Biochemist: The target is a segment of Toll-like receptor 3: MKIPSNLSLDTQVLLLQSNLISHTNGELEALVNLTELDFSQNNFSTVEAVGLRSMNHLTTLHLEENQITELPDFCLKNLSNLQELYINHNRINSISAQRLEVFTTC

The starting minibinder is: MKLIIVFDVEDDDGNEVEIELEIDEDKKKVKLVLEDEKSGKKKEITKPSKNNNIDIETELELKDGNIFKVIVVGKGKNFRMYMELKKN

This is the structural model for those sequences.
Amino acid sequence: MKIPSNLSLDTQVLLLQSNLISHTNGELEALVNLTELDFSQNNFSTVEAVGLRSMNHLTTLHLEENQITELPDFCLKNLSNLQELYINHNRINSISAQRLEVFTTC
Amino acid sequence: MKLIIVFDVEDDDGNEVEIELEIDEDKKKVKLVLEDEKSGKKKEITKPSKNNNIDIETELELKDGNIFKVIVVGKGKNFRMYMELKKN
């Protein structure tokens, strides 16, 4: 399954659940008005593969039911408006310490 | 600012624990919820935060008798979460 190539630049809500997506190739970078992104039930192995770099207005991110193995060090630029992150039902290992930094500029 | 993060972790024995962290700076509260997904047993703690300091911890006895502990420390937008499994 592939990310649609004809999305309006005004798109605020993008629902792409259950699509076997494992990475993006910058397709979402133009969607600067996006506030909600649902990639639940896909095949992401890392949060970095989602390509969240340009999503300054994102408030809600669904990544549940993927294959993510570690919480990222969320030293990610421009997620300062994030309010909800769902990343349950993944494969995160409980044995090691996990560091989660949100809204920090690297 | 309000932030809700929900995730789960699993260990090599197949135990699954769901963790919910809620930080509400406007209401000056931090909430931490642990759930053993096999048993449905939950532990919830809410703690006031002062000057946006985050210092909250709790633990849950899992179905196999092991103790799963979560510790969250930080300030404002920056915090670290630590998870420990203690075998009984």

Where do they meet?

Structural biologist: Along the target's short strand, E84 to Y86, and the surrounding loops. Binder strand 1 pairs with that stretch through backbone hydrogen bonds, while strand 7 lies against target residues between Q98 and F103. Every structure and outcome here is computed, not measured.

Biochemist: Are the binder changes I5R, D12N and K77R likely to strengthen binding?

Structural biologist: No, they probably weaken it greatly, and no reliable complex emerges. I5 packed against target L85 and L100, so burying a charge there is a plausible cause, though not isolated.

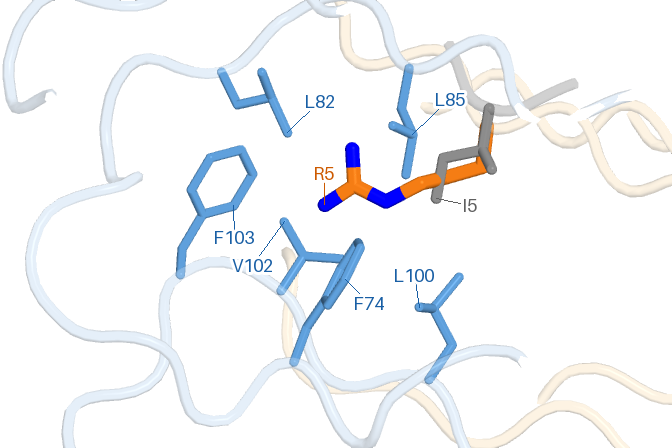
I5R overlaid on the earlier pose near target L85 and L100, with the old side chain gray, the new orange and target residues blue. Here and below, any dashes link polar atoms that lie close in one sampled model; a bond that most other predictions lack is treated as absent in the text.

Biochemist: Quick check on I4L with R80K: gain, loss, or wash?

Structural biologist: A predicted gain, making this the incumbent, the design we build on. L4 keeps its backbone bonds and adds packing on target E84 and Y86. R80 sat near the like-charged target R99, whereas K80 forms a salt bridge with target E101. Either change could help.

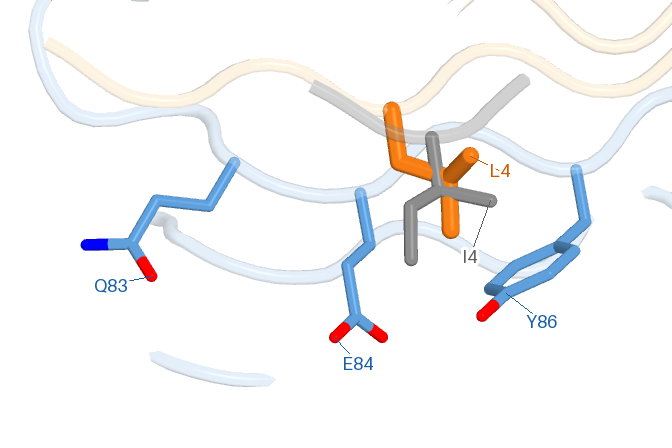
I4L beside target Q83, E84 and Y86.

Biochemist: Should I expect D11V, D12E, K77F and L85K to leave binding intact?

Structural biologist: Expect it to become much worse. Binder positions 11 and 85 stop packing on target I95, and F77 loses the lysine's hydrogen bond to the target S80 backbone, which a phenyl ring cannot donate.

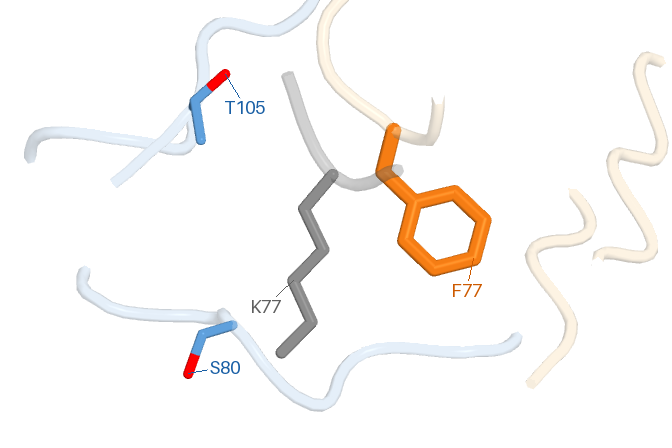
K77F near target S80 and T105.

Biochemist: Would E10I with F68L strengthen binding?

Structural biologist: No, probably neutral, so the incumbent stays. Position 10 keeps its backbone bond to target I92 but loses that to S94, and position 68 leaves target I95. The model seems to tolerate both losses.

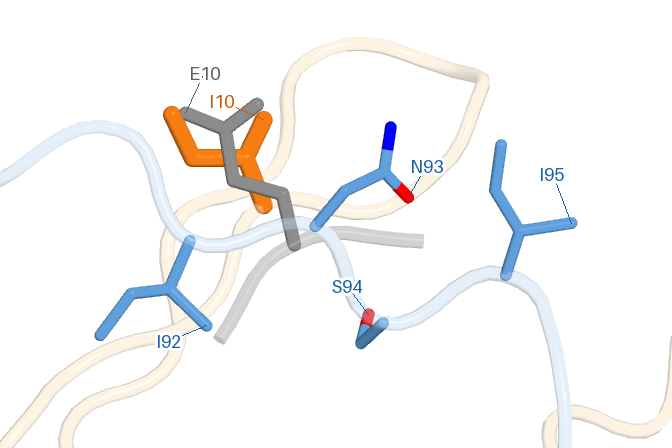
E10I beside target I92 to I95.

Biochemist: K2H, E10I, D12P and E18D: gain, loss, or wash?

Structural biologist: A computed gain, and all four carry forward. P12 packs on target I95, which aspartate only grazed, and I10 bonds to both target I92 and S94. D18 gives up a hydrogen bond to target N88, while H2 remains peripheral. Proline's nonpolar ring may suit I95, but it is never tested alone.

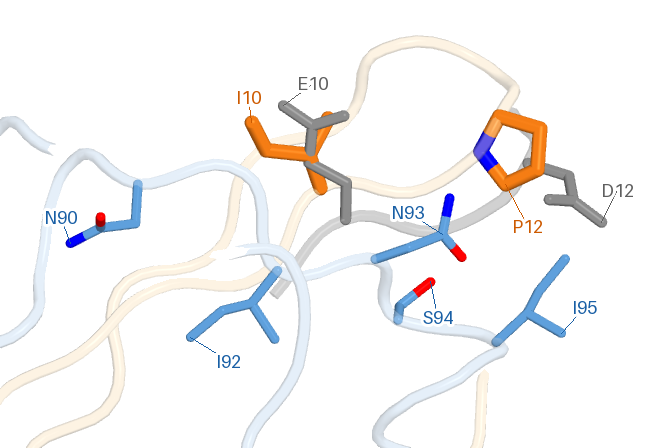
E10I and D12P along target I92 to I95.

Biochemist: Do K28E, N51D and F68L leave binding intact?

Structural biologist: They change it for the worse, in the model. Positions 28 and 51 stay clear of the target. L68 reaches target I95, but I10 loses its bond to target S94 and M83 its packing on target L100, perhaps outweighing that.

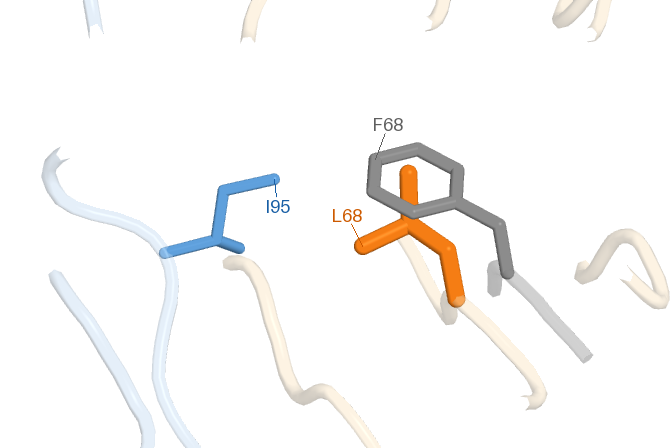
F68L beside target I95.

Biochemist: Are K28E, E37L and Y82D likely to help?

Structural biologist: No, probably neutral, and they aren't kept. Y82 packed on target R99, which D82 merely brushes, and position 37 loses a faint touch on target H89. The tyrosine's packing looks dispensable.

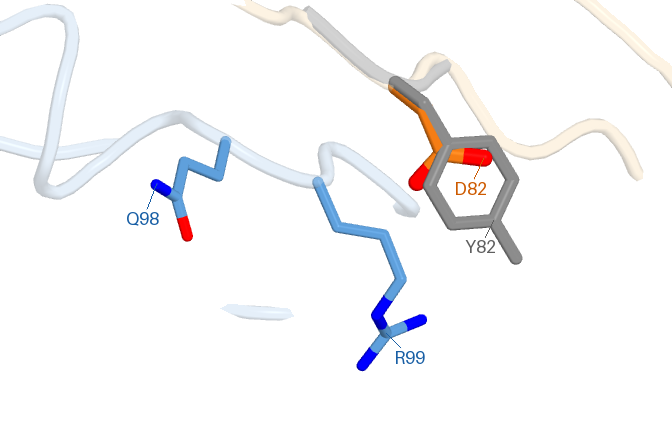
Y82D near target Q98 and R99.

Biochemist: Gain, loss, or wash for V6D, D8K, E37K and M83L?

Structural biologist: A large predicted loss, with no dependable pose. V6 packed on target Y86 and N88, D8 bonded to the target H89 backbone, and M83 packed on target A97 and L100. Any of these could matter; aspartate also favors strands less than valine does.

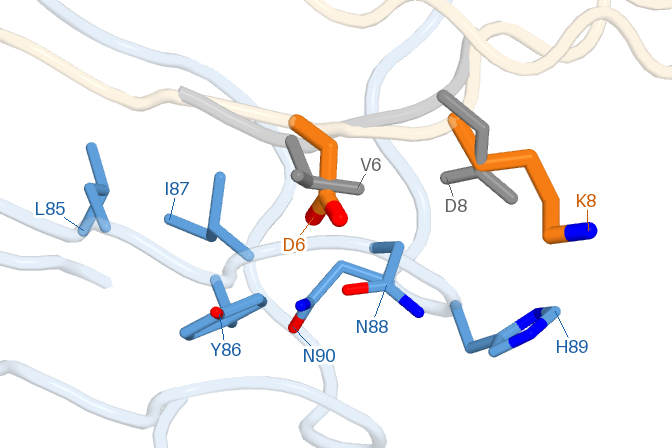
V6D and D8K overlaid on the earlier pose along target L85 to N90.

Biochemist: Should binding stay intact with E37L, F68L and Y82D?

Structural biologist: No, expect it to worsen. L68 again reaches target I95 while the same contacts with target S94 and L100 vanish. The other two changes appeared in a neutral design, which casts suspicion on F68L in this background.

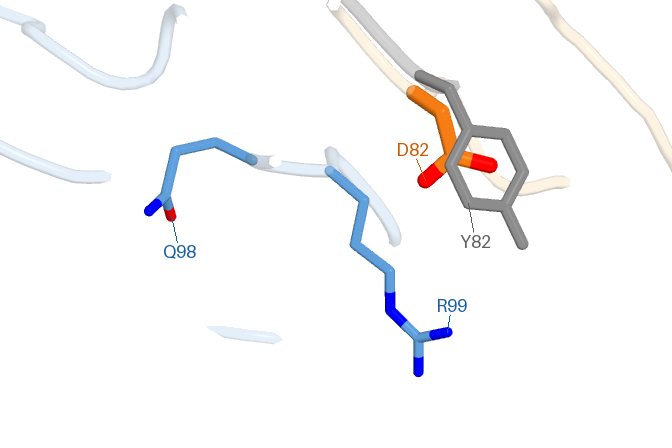
Y82D beside target Q98 and R99.

Biochemist: Might I10M, F79Q, M81I and M83H strengthen binding?

Structural biologist: No, they probably weaken it. M10 keeps its backbone bonds, but strand 7 loosens. Q79 loses the ring's packing on target F103, I81 the backbone bond to target L100, and H83 the packing on target A97 and L100 and the bond to Q98.

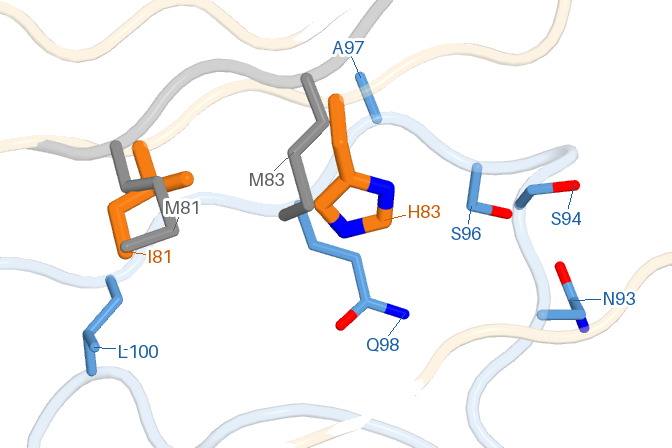
M83H and M81I near target A97, Q98 and L100.

Biochemist: D18E, N66D and F68L: gain, loss, or wash?

Structural biologist: A modelled loss. E18 regains the hydrogen bond to target N88, and position 66 stays out of contact. Once more, L68 meets target I95 while I10's bond to target S94 and M83's packing on target L100 disappear.

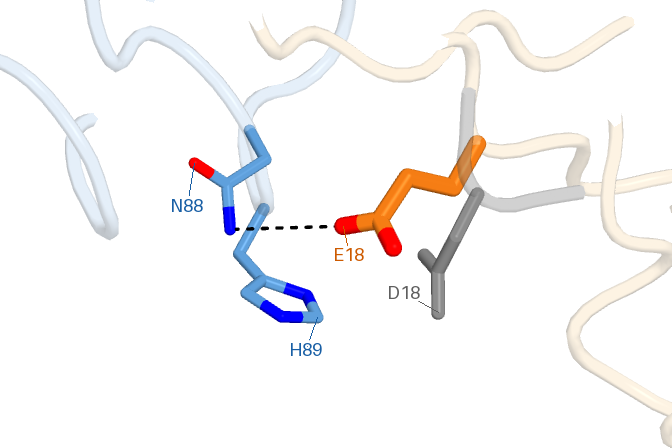
D18E near target N88 and H89.

Biochemist: Will D8K, M81L and M83L leave binding intact?

Structural biologist: It is predicted to become far worse, with no credible complex. Lysine replaces the aspartate that bonded to target H89, and both methionines on target L100 become branched. D8K and M83L also shared an earlier collapse, so I can't separate them.

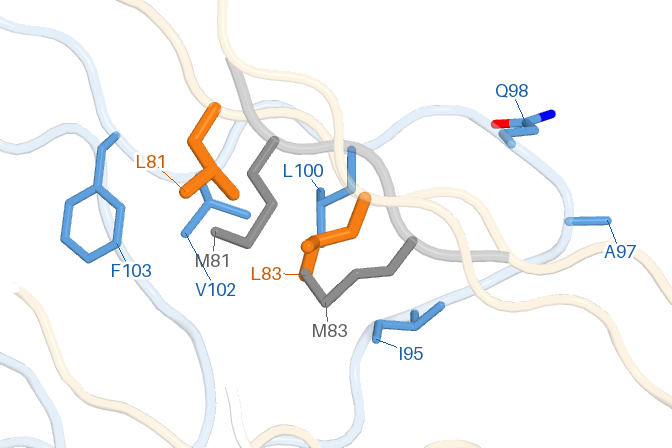
M83L and M81L near target A97, Q98 and L100.

Biochemist: Are L3I, I5L and M81I likely to improve binding?

Structural biologist: No, they probably weaken it. Position 3 loses its packing on target Q83, position 5 on target F103, and position 81 on target L100. All remain hydrophobic, so shape appears to matter too.

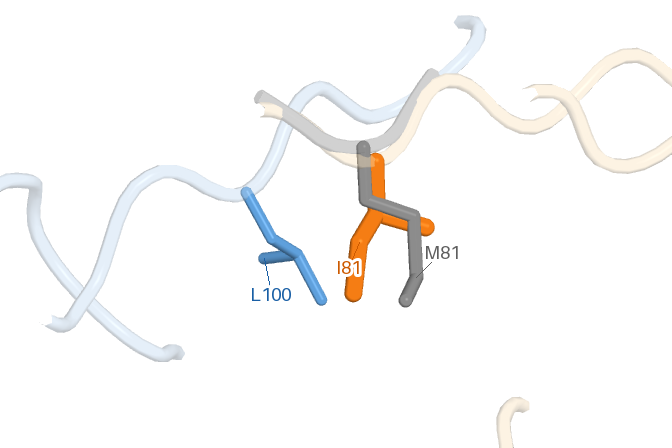
M81I beside target L100.

Biochemist: Quick check on L3Y, V6A, N78D and M83R?

Structural biologist: A heavy predicted loss, without a trustworthy pose. N78 was marginal, but tyrosine adds bulk by target F103, alanine offers less to target Y86, and arginine brings charge to target A97 and L100. Any of those could disturb packing.

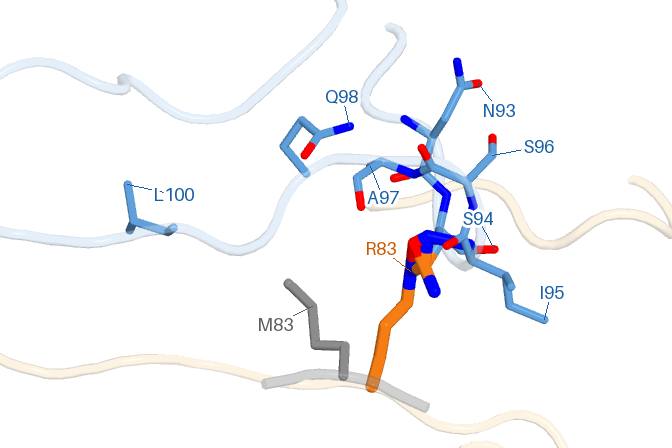
M83R near target A97, Q98 and L100.

Biochemist: Should I expect I10Y, E16T, E37H and K80R to change binding?

Structural biologist: Expect it to stay intact, so the incumbent stands. Y10 keeps the backbone bonds and adds packing on target R91 to N93. R80 forms a salt bridge with target E101 but nears target R99, possibly a trade-off. Positions 16 and 37 hardly engage.

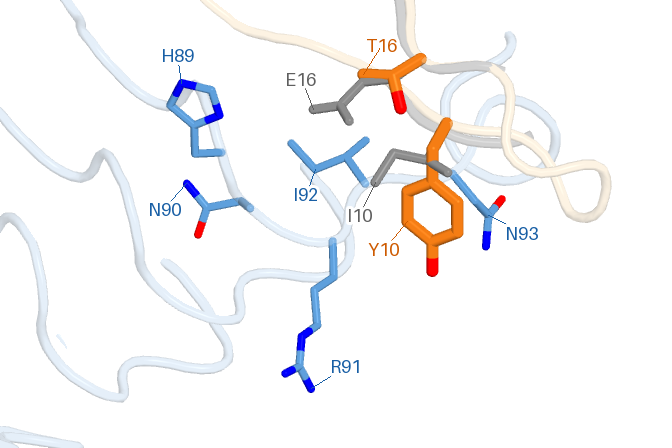
I10Y and E16T near target H89 to N93.

Biochemist: Is L4T with Y82M likely to strengthen binding?

Structural biologist: No, it probably weakens it. T4 keeps the backbone bonds to target Q83 and L85, and M82 still packs on target R99. M83 slips off target L100, but the changed residues' own contacts don't explain the drop.

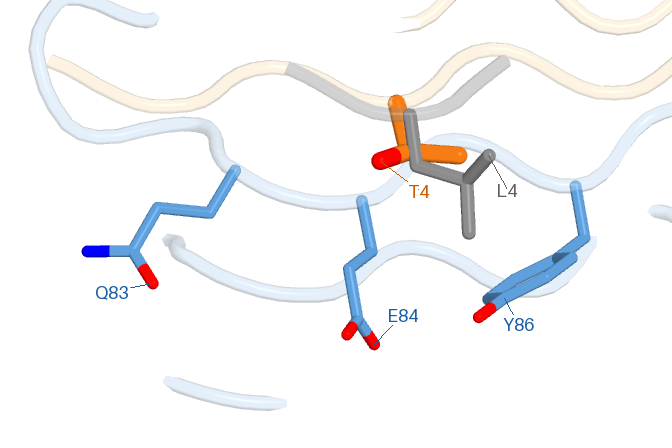
L4T beside target Q83, E84 and Y86.

Biochemist: D11S with M81Y: gain, loss, or wash?

Structural biologist: A large computed loss. Position 11 still just grazes target S94. Y81 reaches target L71 but loses the backbone bond to target L100, while I5 leaves target F103 and M83 leaves L100. The ring may be too bulky.

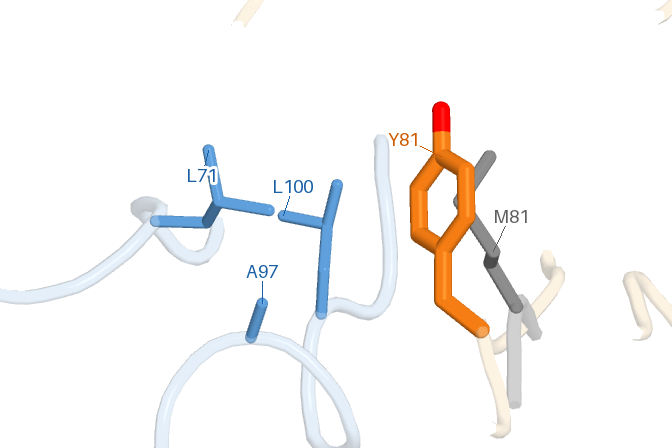
M81Y near target L71, A97 and L100.

Biochemist: Do I5V, I10E and K80R preserve binding?

Structural biologist: They are predicted to leave it intact, and the incumbent remains. V5 still packs on target L85 and F103, E10 keeps the backbone bonds, and R80 again pairs with target E101 while approaching R99.

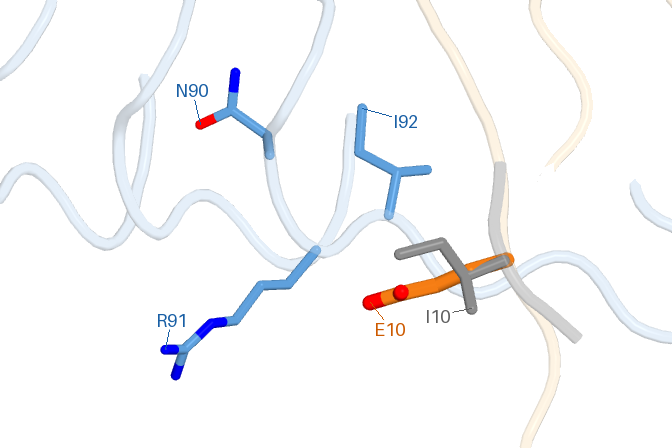
I10E near target N90, R91 and I92.

Biochemist: Are D18E, N52G and Y82D likely to strengthen binding?

Structural biologist: Yes, likely, and they carry forward. E18 only brushes target N88, G52 makes no steady contact, and D82 trades packing on target R99 for a light touch. The contacts don't explain the gain. Glycine might ease the binder's loop and aspartate might complement R99, but neither is isolated.

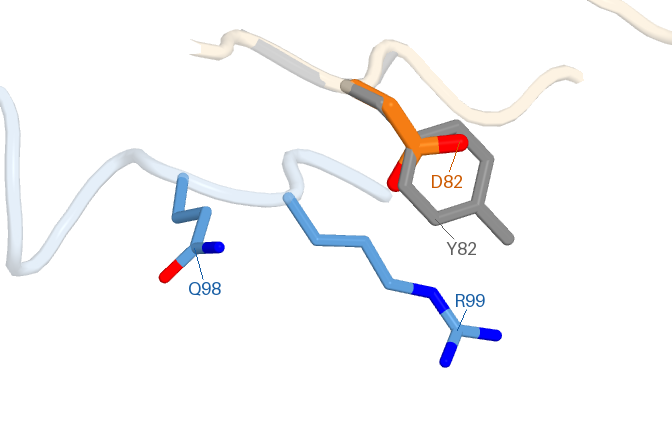
Y82D next to target Q98 and R99.

Biochemist: Which design is best overall?

Structural biologist: That last one, predicted to bind far better than the start, with a confident interface. It carries K2H, I4L, E10I, D12P, N52G, R80K and Y82D: MHLLIVFDVIDPDGNEVEIELEIDEDKKKVKLVLEDEKSGKKKEITKPSKNGNIDIETELELKDGNIFKVIVVGKGKNFKMDMELKKN

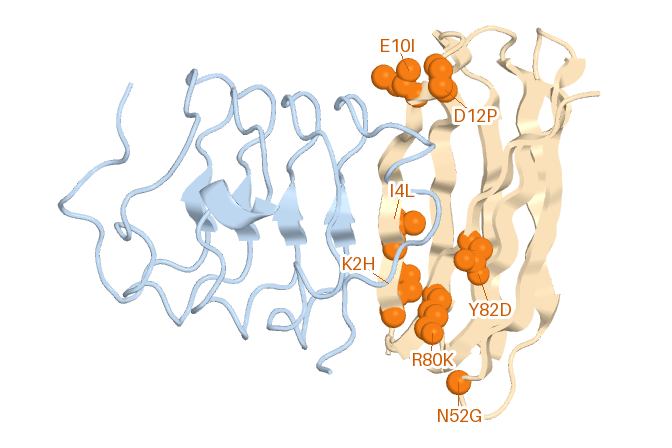
The final complex, with the target pale blue, the binder pale orange and side chains that differ from the start as orange spheres.

Biochemist: So what does this target want from a binder?

Structural biologist: The predictions favor backbone pairing on both sides: binder positions 4, 6 and 10 along target Q83 to S94, and positions 81 and 83 against target L100 and Q98. They favor hydrophobic packing from L3, isoleucine or valine at 5, and F79 around target F103, with V6 on target Y86, F7 on I87 and P12 on I95. Methionine looks preferable at 81 and 83, since every design replacing either fares worse, though always alongside other changes.

For polar contacts, they favor keeping D8 and K77 bonded to the target backbone, and lysine or arginine at 80 near target E101. Position 10 accepts varied side chains, probably because its backbone does the work. They argue against charge at 5, 6 or 83, a bulky ring at 81, and leucine at 68 in the later designs. An added contact is no sure gain, especially when the hold on target S94 or L100 loosens.